Client: The target is a bacterial aldehyde dehydrogenase: MNISDETTAKEAIDMWRSKAPKEQLRRIRQAIETLELNQMHYENRGNEKGVIRSENAIDILSQRRMEIESEL

The starting antibody Fv is: VH: EVQLVQSGAEVKKPGSSVKVSCKASGYTFTRKYIHWVRQAPGQGLEWIGEIDPKSGTTKYNQKFKDRATLTVDKSTSTAYMELSSLRSEDTAVYYCARDLSFERPGLFDVWGQGTLVTVSS VL: DIQMTQSPSSVSASVGDRVTITCKASQSISDYLAWYQQKPGKSPKLLIYKANNLMSGVPSRFSDSGSGTDFTLTISSLQPEDFATYFCQQHDSPPWTFGGGTKVEIK

Folding the sequences together gives this model.
């Protein structure tokens, strides 16, 4: 699954909901790490829209991570 | 363009303190850790510590814990490192560096230009 | 603390040579190994992260191999702009630690 913006982040979260909490966290953390690397590449190319898109996706995933962590 | 711009070179007496600034631009300052790393002349790199600019939370290399203080000013997007009780062996270039990843820290993708601190009597 | 042992301390080489630099961690760091290039009077530049992942703009002649404790940086055909000092760094766990450096010099 390619996670690149708010929409794809929300779709990924929904797809992962049926998985165990530990597995959801693993997938979320990996997605955030990938987005951070992509954001760095957007920065190097001066692509401000790509940077913002990545930040928004990271924020969505981070909020979901915190929700799962609070229930454990 | 992401940049970290540091304050200028300093000459200090033993026993004094130095405060080096690191102004960030080109990204959201509060989303990335800032690290401080030093390099003595002709030597390798030594990590001093890190700061989360959002919360101000710090972590230090044990070697520097009692002498180094890391702070930030969010309003100016500037990180600071203060090193007290200076000795001649503290003579080094001091770098600030941005962490690539908040999720998996420890990877320094952008570095300041360095600040030479010379400690001599 | 994870010690990073880098060898050799210096290498004399000619343009076009294949250069290898080794880095050994005192305990497993999985693949969390980075390589930095530093030219005289300049700050370090991140080349490779998480073993064998090249930063944008880094030429493909740079590569990394290894995992666990033993890592190798390879420059497949040395170019004039590659004469510099190279540092490995583990990014597995704090405190973040660097190898002692390898100076690549013109022969």
């Amino acid at each position: 699954m390619n996670i690149s913006d708010e929409t794809t982040a929300k779709e990924a979260i929904d797809m992962w909901r049926s998985k165990a909490p530990k597995e959801q966290l693993r997938r979320i953390r990996q997605a955030i790490e990938t987005l951070e690397l992509n954001q760095m590449h957007y920065e190097n190319r001066g692509n401000e829209k790509g940077v913002i898109r990545s930040e928004n996706a990271i924020d969505i995933l981070s909020q979901r991570r915190m929700e799962i962590e609070s229930e454990l | 363009e992401v940049q970290l711009v540091q304050s200028g070179a300093e000459v200090k007496k033993p026993g004094s303190s130095v405060k080096v600034s690191c102004k960030a631009s080109g990204y959201t300052f509060t989303r990335k850790y800032i690290h401080w790393v030093r390099q003595a002349p002709g030597q390798g790199l030594e990590w001093i510590g890190e700061i989360d600019p959002k919360s101000g939370t710090t972590k230090y290399n044990q070697k520097f814990k009692d002498r180094a203080t890391l702070t930030v000013d969010k309003s100016t997007s500037t990180a600071y490192m203060e090193l007290s009780s200076l000795r001649s062996e503290d003579t080094a270039v001091y770098y600030c560096a941005r962490d690539l990843s908040f999720e998996r820290p420890g990877l320094f993708d952008v570095w300041g230009q360095g600040t030479l601190v010379t400690v001599s009597s | 603390d994870i010690q990073m042992t880098q060898s050799p301390s210096s290498v004399s080489a000619s343009v076009g040579d294949r250069v290898t630099i080794t880095c050994k961690a005192s305990q497993s760091i999985s693949d969390y190994l980075a390589w930095y290039q530093q030219k005289p009077g300049k700050s370090p530049k991140l080349l490779i992260y998480k073993a064998n992942n090249l930063m944008s703009g880094v030429p493909s002649r740079f590569s990394d191999s290894g995992s666990g404790t033993d890592f190798t940086l390879t420059i497949s055909s040395l170019q004039p702009e590659d004469f510099a000092t190279y540092f490995c760094q583990q990014h597995d766990s704090p405190p973040w630690t660097f190898g002692g450096g390898t100076k690549v010099e013109i022969k």

Consultant: Every structure and effect on binding here is a computational prediction, with nothing measured.

Client: Numbering sequentially along the heavy (HC) and light (LC) chains, what does HC R31N + HC E103Q do in the first trial?

Consultant: It scores far below the starting design. Originally, HC R31 forms a salt bridge with target D59, and HC E103 with target R29 and R65. The variant cannot be placed reliably. Losing those charge pairs is a plausible cause, though the substitutions' effects cannot be separated.

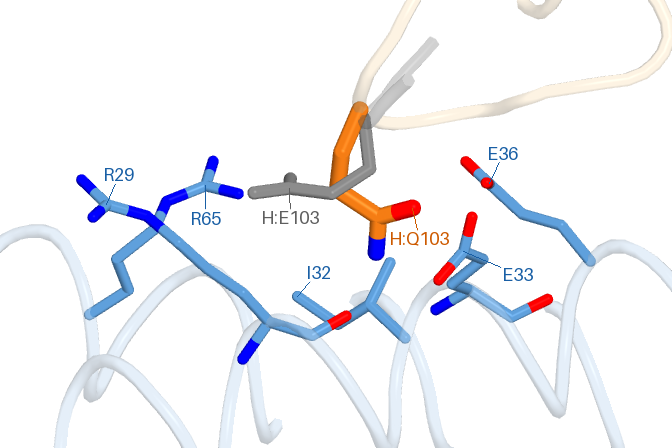
HC E103Q, overlaid on the earlier pose near target R29, I32, E33, E36 and R65, with the old side chain gray, the new orange and target residues blue. Only one of the repeated predictions is pictured each time, with dashes for its possible hydrogen bonds; the description keeps to bonds found in a majority of the models.

Client: What about LC P94T?

Consultant: Predicted binding is greatly reduced from the start. LC P94 has no stable target contact, so the contacts do not explain why threonine leaves the pose uncertain.

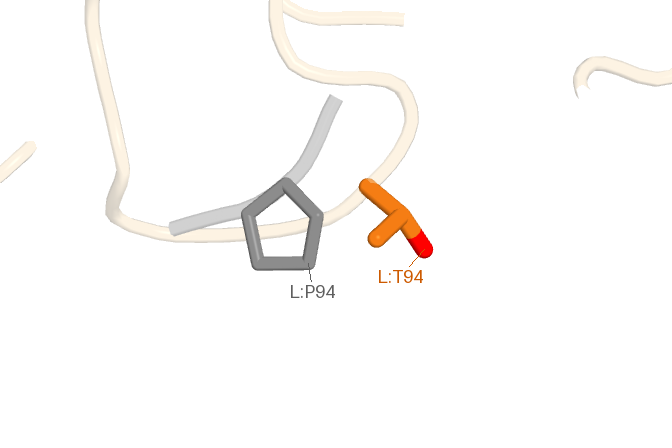
LC P94T, with no target residue close enough to draw.

Client: And HC D109N + LC S56T?

Consultant: Predicted binding is improved, making this the running best. HC N109 removes a negative charge beside target E43. LC S56 only grazed target H41 and N44, whereas threonine hydrogen-bonds to the first and rests against the second. LC Y49 also gains contact with target M40. Less repulsion, a closer fit or both could be responsible.

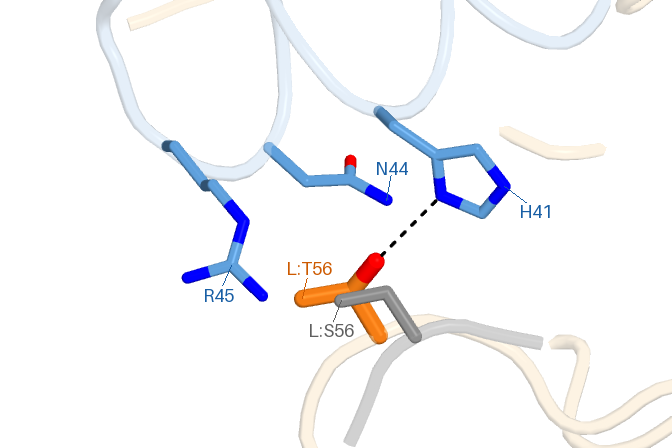
LC S56T beside target H41, N44 and R45.

Client: With that pair carried forward, how does LC P94Y fare?

Consultant: Predicted binding is essentially unchanged, so proline stays. Neither residue steadily touches the target, although LC K50 gains a salt bridge to target E33. The position evidently does not require proline, which leaves the threonine result unexplained.

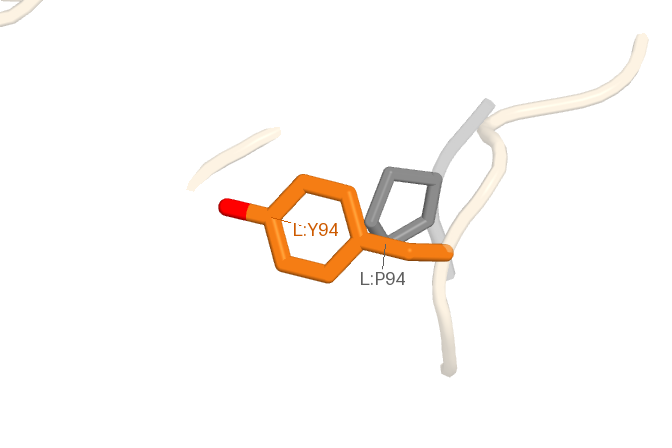
LC P94Y, with no target residue within drawing range.

Client: What happens with HC F102L?

Consultant: It scores about level with the running best and is not kept. The backbone hydrogen bonds from HC positions 102 and 103 to target E36 disappear, and leucine only brushes that residue. Those bonds seem dispensable in this setting.

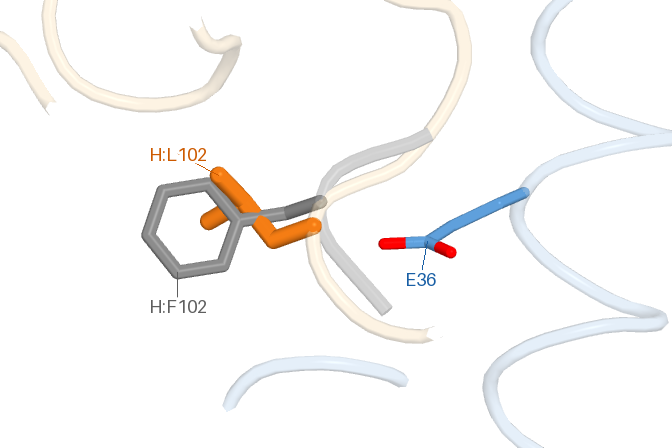
HC F102L beside target E36.

Client: How about HC R31Y?

Consultant: It is predicted to weaken binding sharply. In the running best, HC R31 forms salt bridges with target E55 and D59; with tyrosine, no dependable pose emerges. A neutral ring presumably cannot replace a positive charge against this acidic patch.

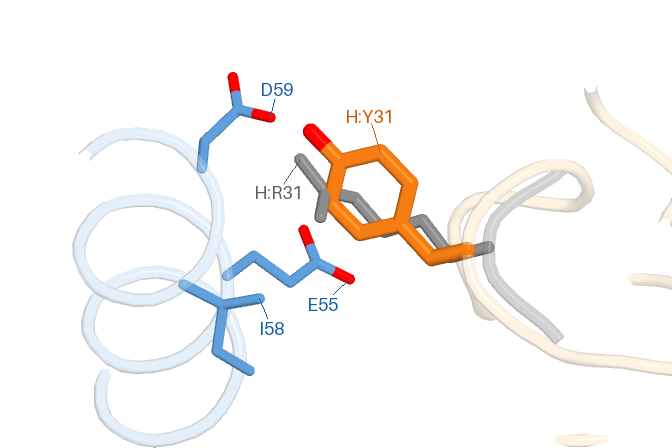
HC R31Y near target E55, I58 and D59.

Client: And HC E103T?

Consultant: That scores below the running best. Glutamate lies against target R29, I32 and E33 and pairs with target R65. Threonine still touches target I32 and hydrogen-bonds to target E36, but probably lacks the reach and charge to maintain the rest.

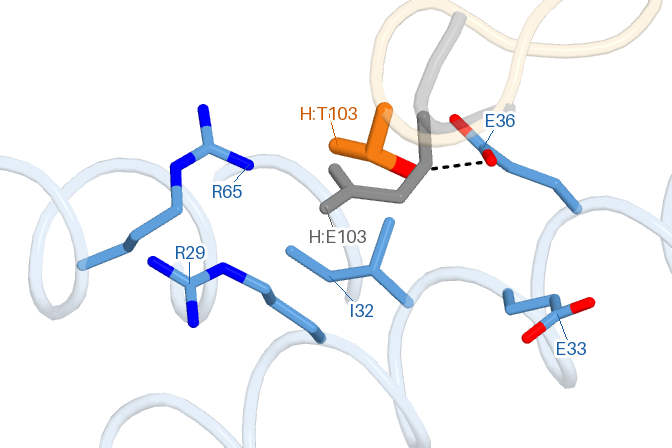
HC E103T among target R29, I32, E33, E36 and R65.

Client: What does HC L100P do?

Consultant: It is predicted to boost binding greatly and joins the running best. Leucine touched target E36, L37 and M40. Proline keeps only the M40 contact, while LC Y32 gains a hydrogen bond to target E33. Since proline restricts the backbone, it may hold this loop, CDR-H3, in a shape that suits the wider interface.

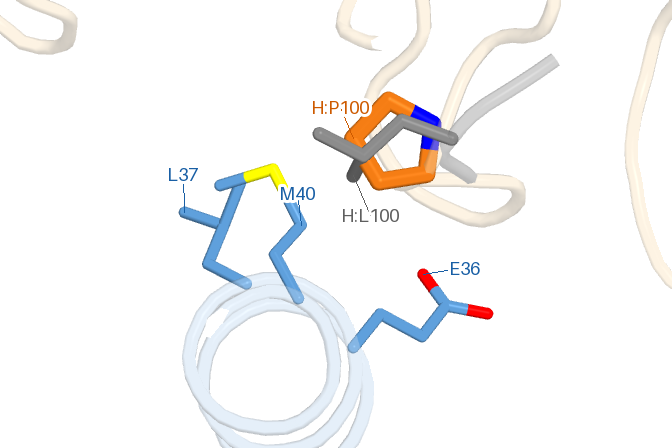
HC L100P beside target E36, L37 and M40.

Client: On that design, what about HC R31G?

Consultant: Predicted binding is reduced. With no side chain, glycine gives up the contact with target E55 and the salt bridge to target D59. HC S101 settles against target E36, apparently without making up the loss.

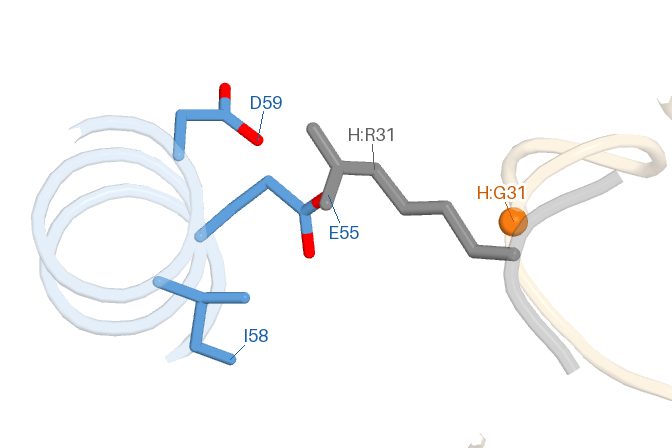
HC R31G near target E55, I58 and D59.

Client: How does HC R98E + HC S101Y compare?

Consultant: It scores far below the running best. HC R98's salt bridge to target E43 gives way to two neighboring negative charges. HC Y101 rests on target E33 and L37, which serine only skimmed. Elsewhere, new salt bridges link HC K32 to target E43 and LC K50 to target E33, while HC R104 and LC T56 lose some packing. The charge reversal is a likely culprit, but this trial does not isolate it.

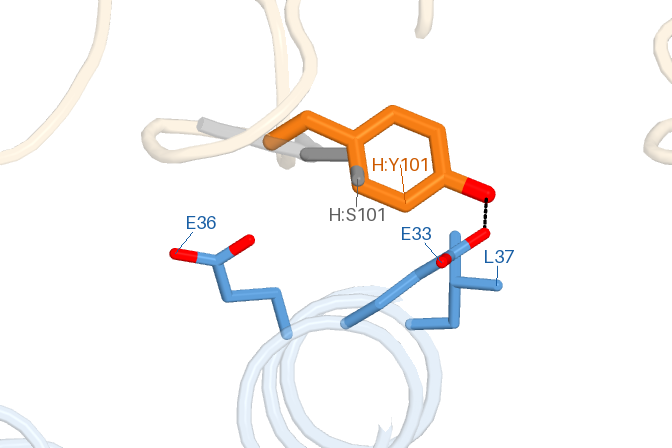
HC S101Y beside target E33, E36 and L37.

Client: And HC R31G + LC Y49W?

Consultant: Together they are predicted to diminish binding greatly. Glycine again loses the acidic patch. LC Y49, a framework residue, lies across target L37, M40 and H41 and hydrogen-bonds to that histidine; tryptophan retains only L37. The bond from LC Y32 to target E33 also goes. Because HC R31G alone cost less, the bulkier ring, which lacks tyrosine's hydroxyl, probably adds to the damage.

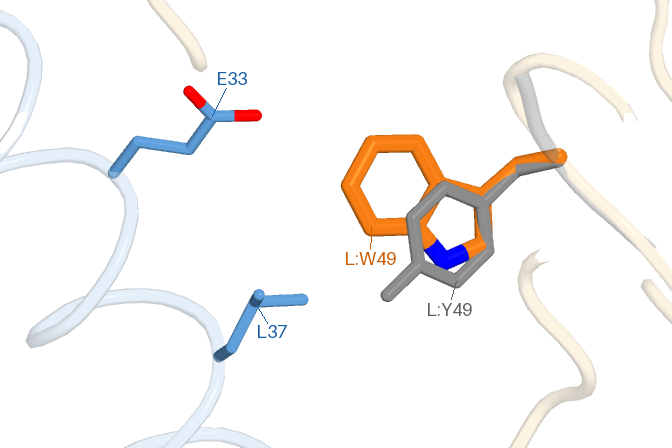
LC Y49W near target E33 and L37, with the old binder overlaid on the new pose.

Client: What comes of HC R31W + HC P100L?

Consultant: Predicted binding is greatly reduced, and the pose is too uncertain to assign contacts. The pair removes both the arginine facing target D59 and the proline on target M40. Earlier trials suggest that each loss matters.

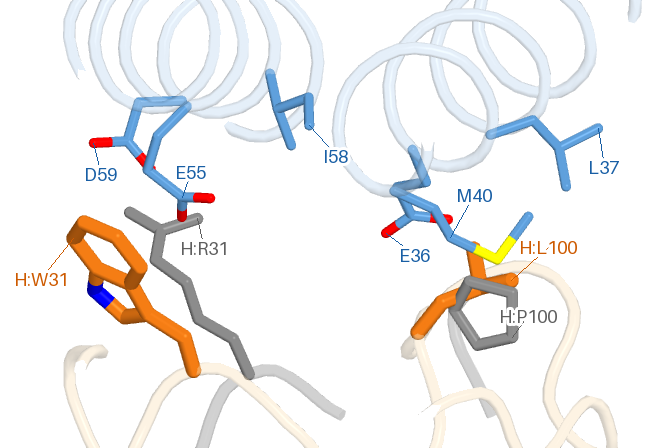
HC R31W + HC P100L with target E36, L37, M40, E55, I58 and D59.

Client: What about HC R31H?

Consultant: It is predicted to weaken binding. Histidine touches and hydrogen-bonds to target E55, but the salt bridge to target D59 is gone. Being shorter and mostly neutral, it seems an incomplete substitute for arginine.

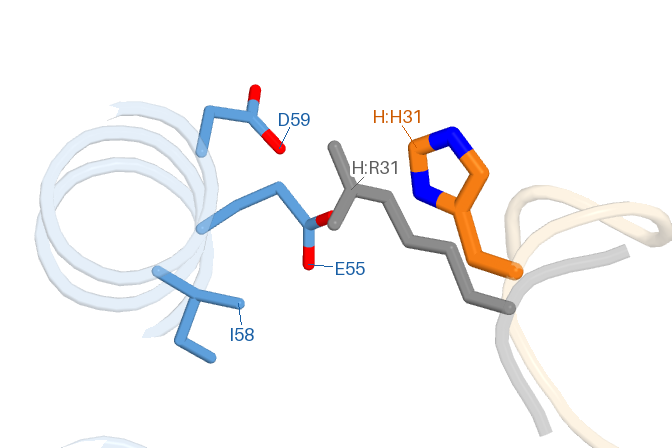
HC R31H near target E55, I58 and D59.

Client: And HC F102H?

Consultant: This scores above the running best and replaces it. Both residues hydrogen-bond to target E36 through the backbone, and neighboring HC S101 now nestles against that glutamate. A smaller, polar ring may suit the acidic surroundings, although the contacts explain little: the same HC S101 gain appeared in variants that scored lower.

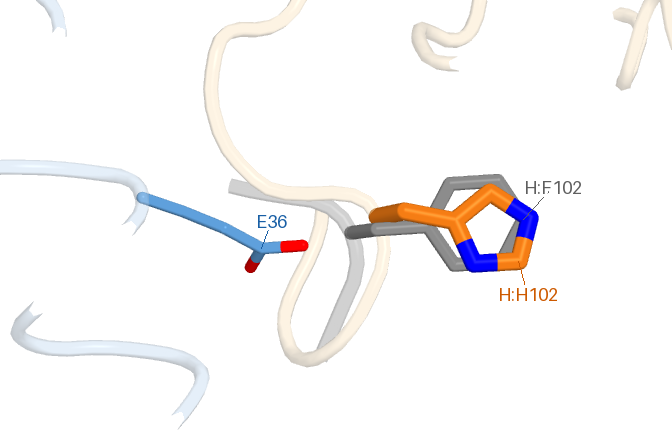
HC F102H beside target E36.

Client: Keeping that histidine, what does HC L107V do?

Consultant: Predicted binding is sharply reduced. Leucine reaches target M40, whereas the shorter valine makes no lasting target contact. LC Y32 also loses its hold on target E33, suggesting that the disturbance spreads across the interface.

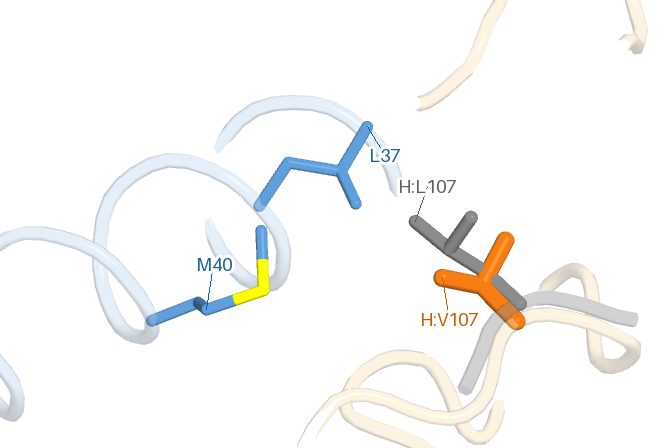
HC L107V near target L37 and M40.

Client: How does HC Y27L fare?

Consultant: It scores far below the running best. Tyrosine only grazes target E43, and leucine has no stable contact. However, HC S101 loses its hydrogen bond to target E36, and LC Y32 its packing against target E33. The tyrosine may therefore work indirectly, by supporting the binding loops.

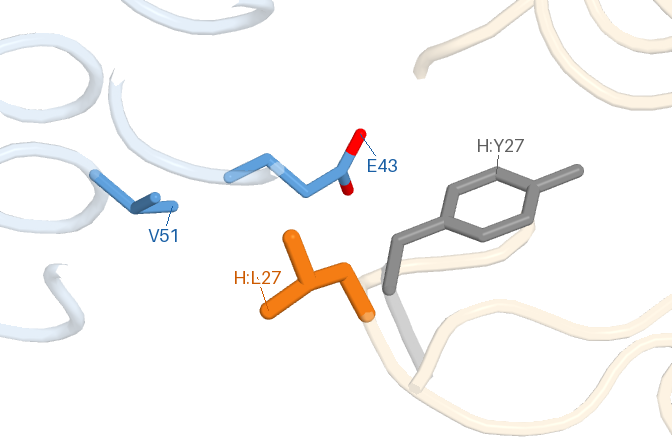
HC Y27L near target E43 and V51.

Client: And HC P100I + LC M55F?

Consultant: The pair is predicted to weaken binding greatly. Both positions still touch target M40, with isoleucine adding target L37 and phenylalanine adding target N44, but LC Y32 no longer rests against target E33. Losing proline's constraint or crowding the M40 region could outweigh the added contacts; neither substitution is isolated.

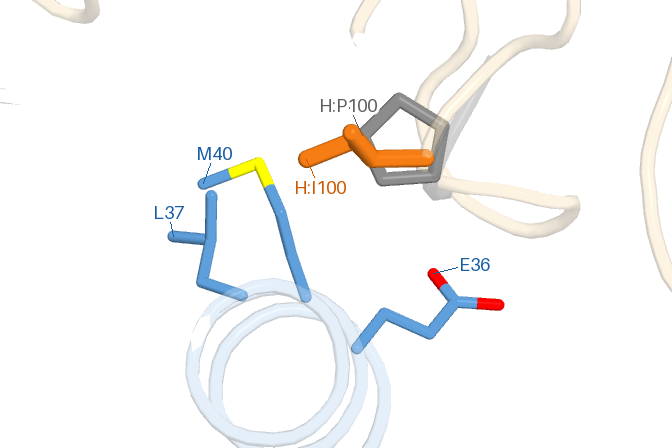
HC P100I beside target E36, L37 and M40.

Client: Which design is best overall?

Consultant: The one carrying HC L100P + HC F102H + HC D109N + LC S56T. It scores far above the start, with a confidently predicted interface.

Its sequence is: VH: EVQLVQSGAEVKKPGSSVKVSCKASGYTFTRKYIHWVRQAPGQGLEWIGEIDPKSGTTKYNQKFKDRATLTVDKSTSTAYMELSSLRSEDTAVYYCARDPSHERPGLFNVWGQGTLVTVSS VL: DIQMTQSPSSVSASVGDRVTITCKASQSISDYLAWYQQKPGKSPKLLIYKANNLMTGVPSRFSDSGSGTDFTLTISSLQPEDFATYFCQQHDSPPWTFGGGTKVEIK

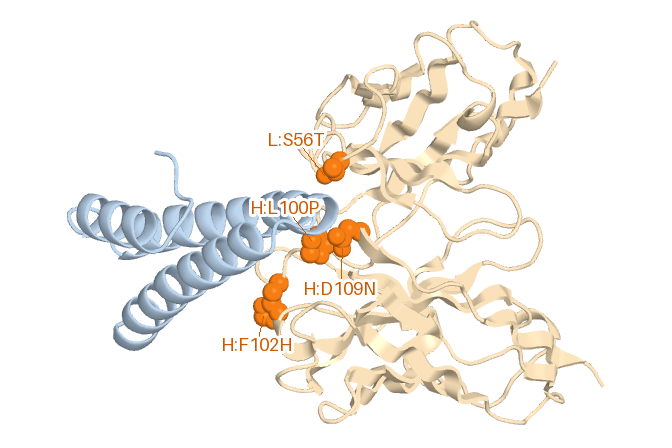
The final complex, with the target pale blue, the binder pale orange and side chains that differ from the start as orange spheres.

Client: What does this target want from a binder?

Consultant: The predictions favor long, complementary charged side chains: HC R31 against target E55 and D59, HC R98 against target E43, and HC E103 against target R29 and R65.

Around target M40, they favor a close fit from HC P100, HC L107, LC Y49 and LC M55. Polar contacts complete the interface, with HC S101 and the backbone of HC H102 meeting target E36, and LC Y32 meeting target E33. Neutral HC N109 near target E43 and LC T56 on target H41 are supported as a pair.

The predictions argue against removing or reversing those complementary charges, shortening HC L107 or enlarging LC Y49. Substitutions with little direct contact, such as HC Y27L and LC P94T, can also be costly. At HC 100, they favor proline over a side chain that touches more of the target, probably because loop shape matters more there than added contact.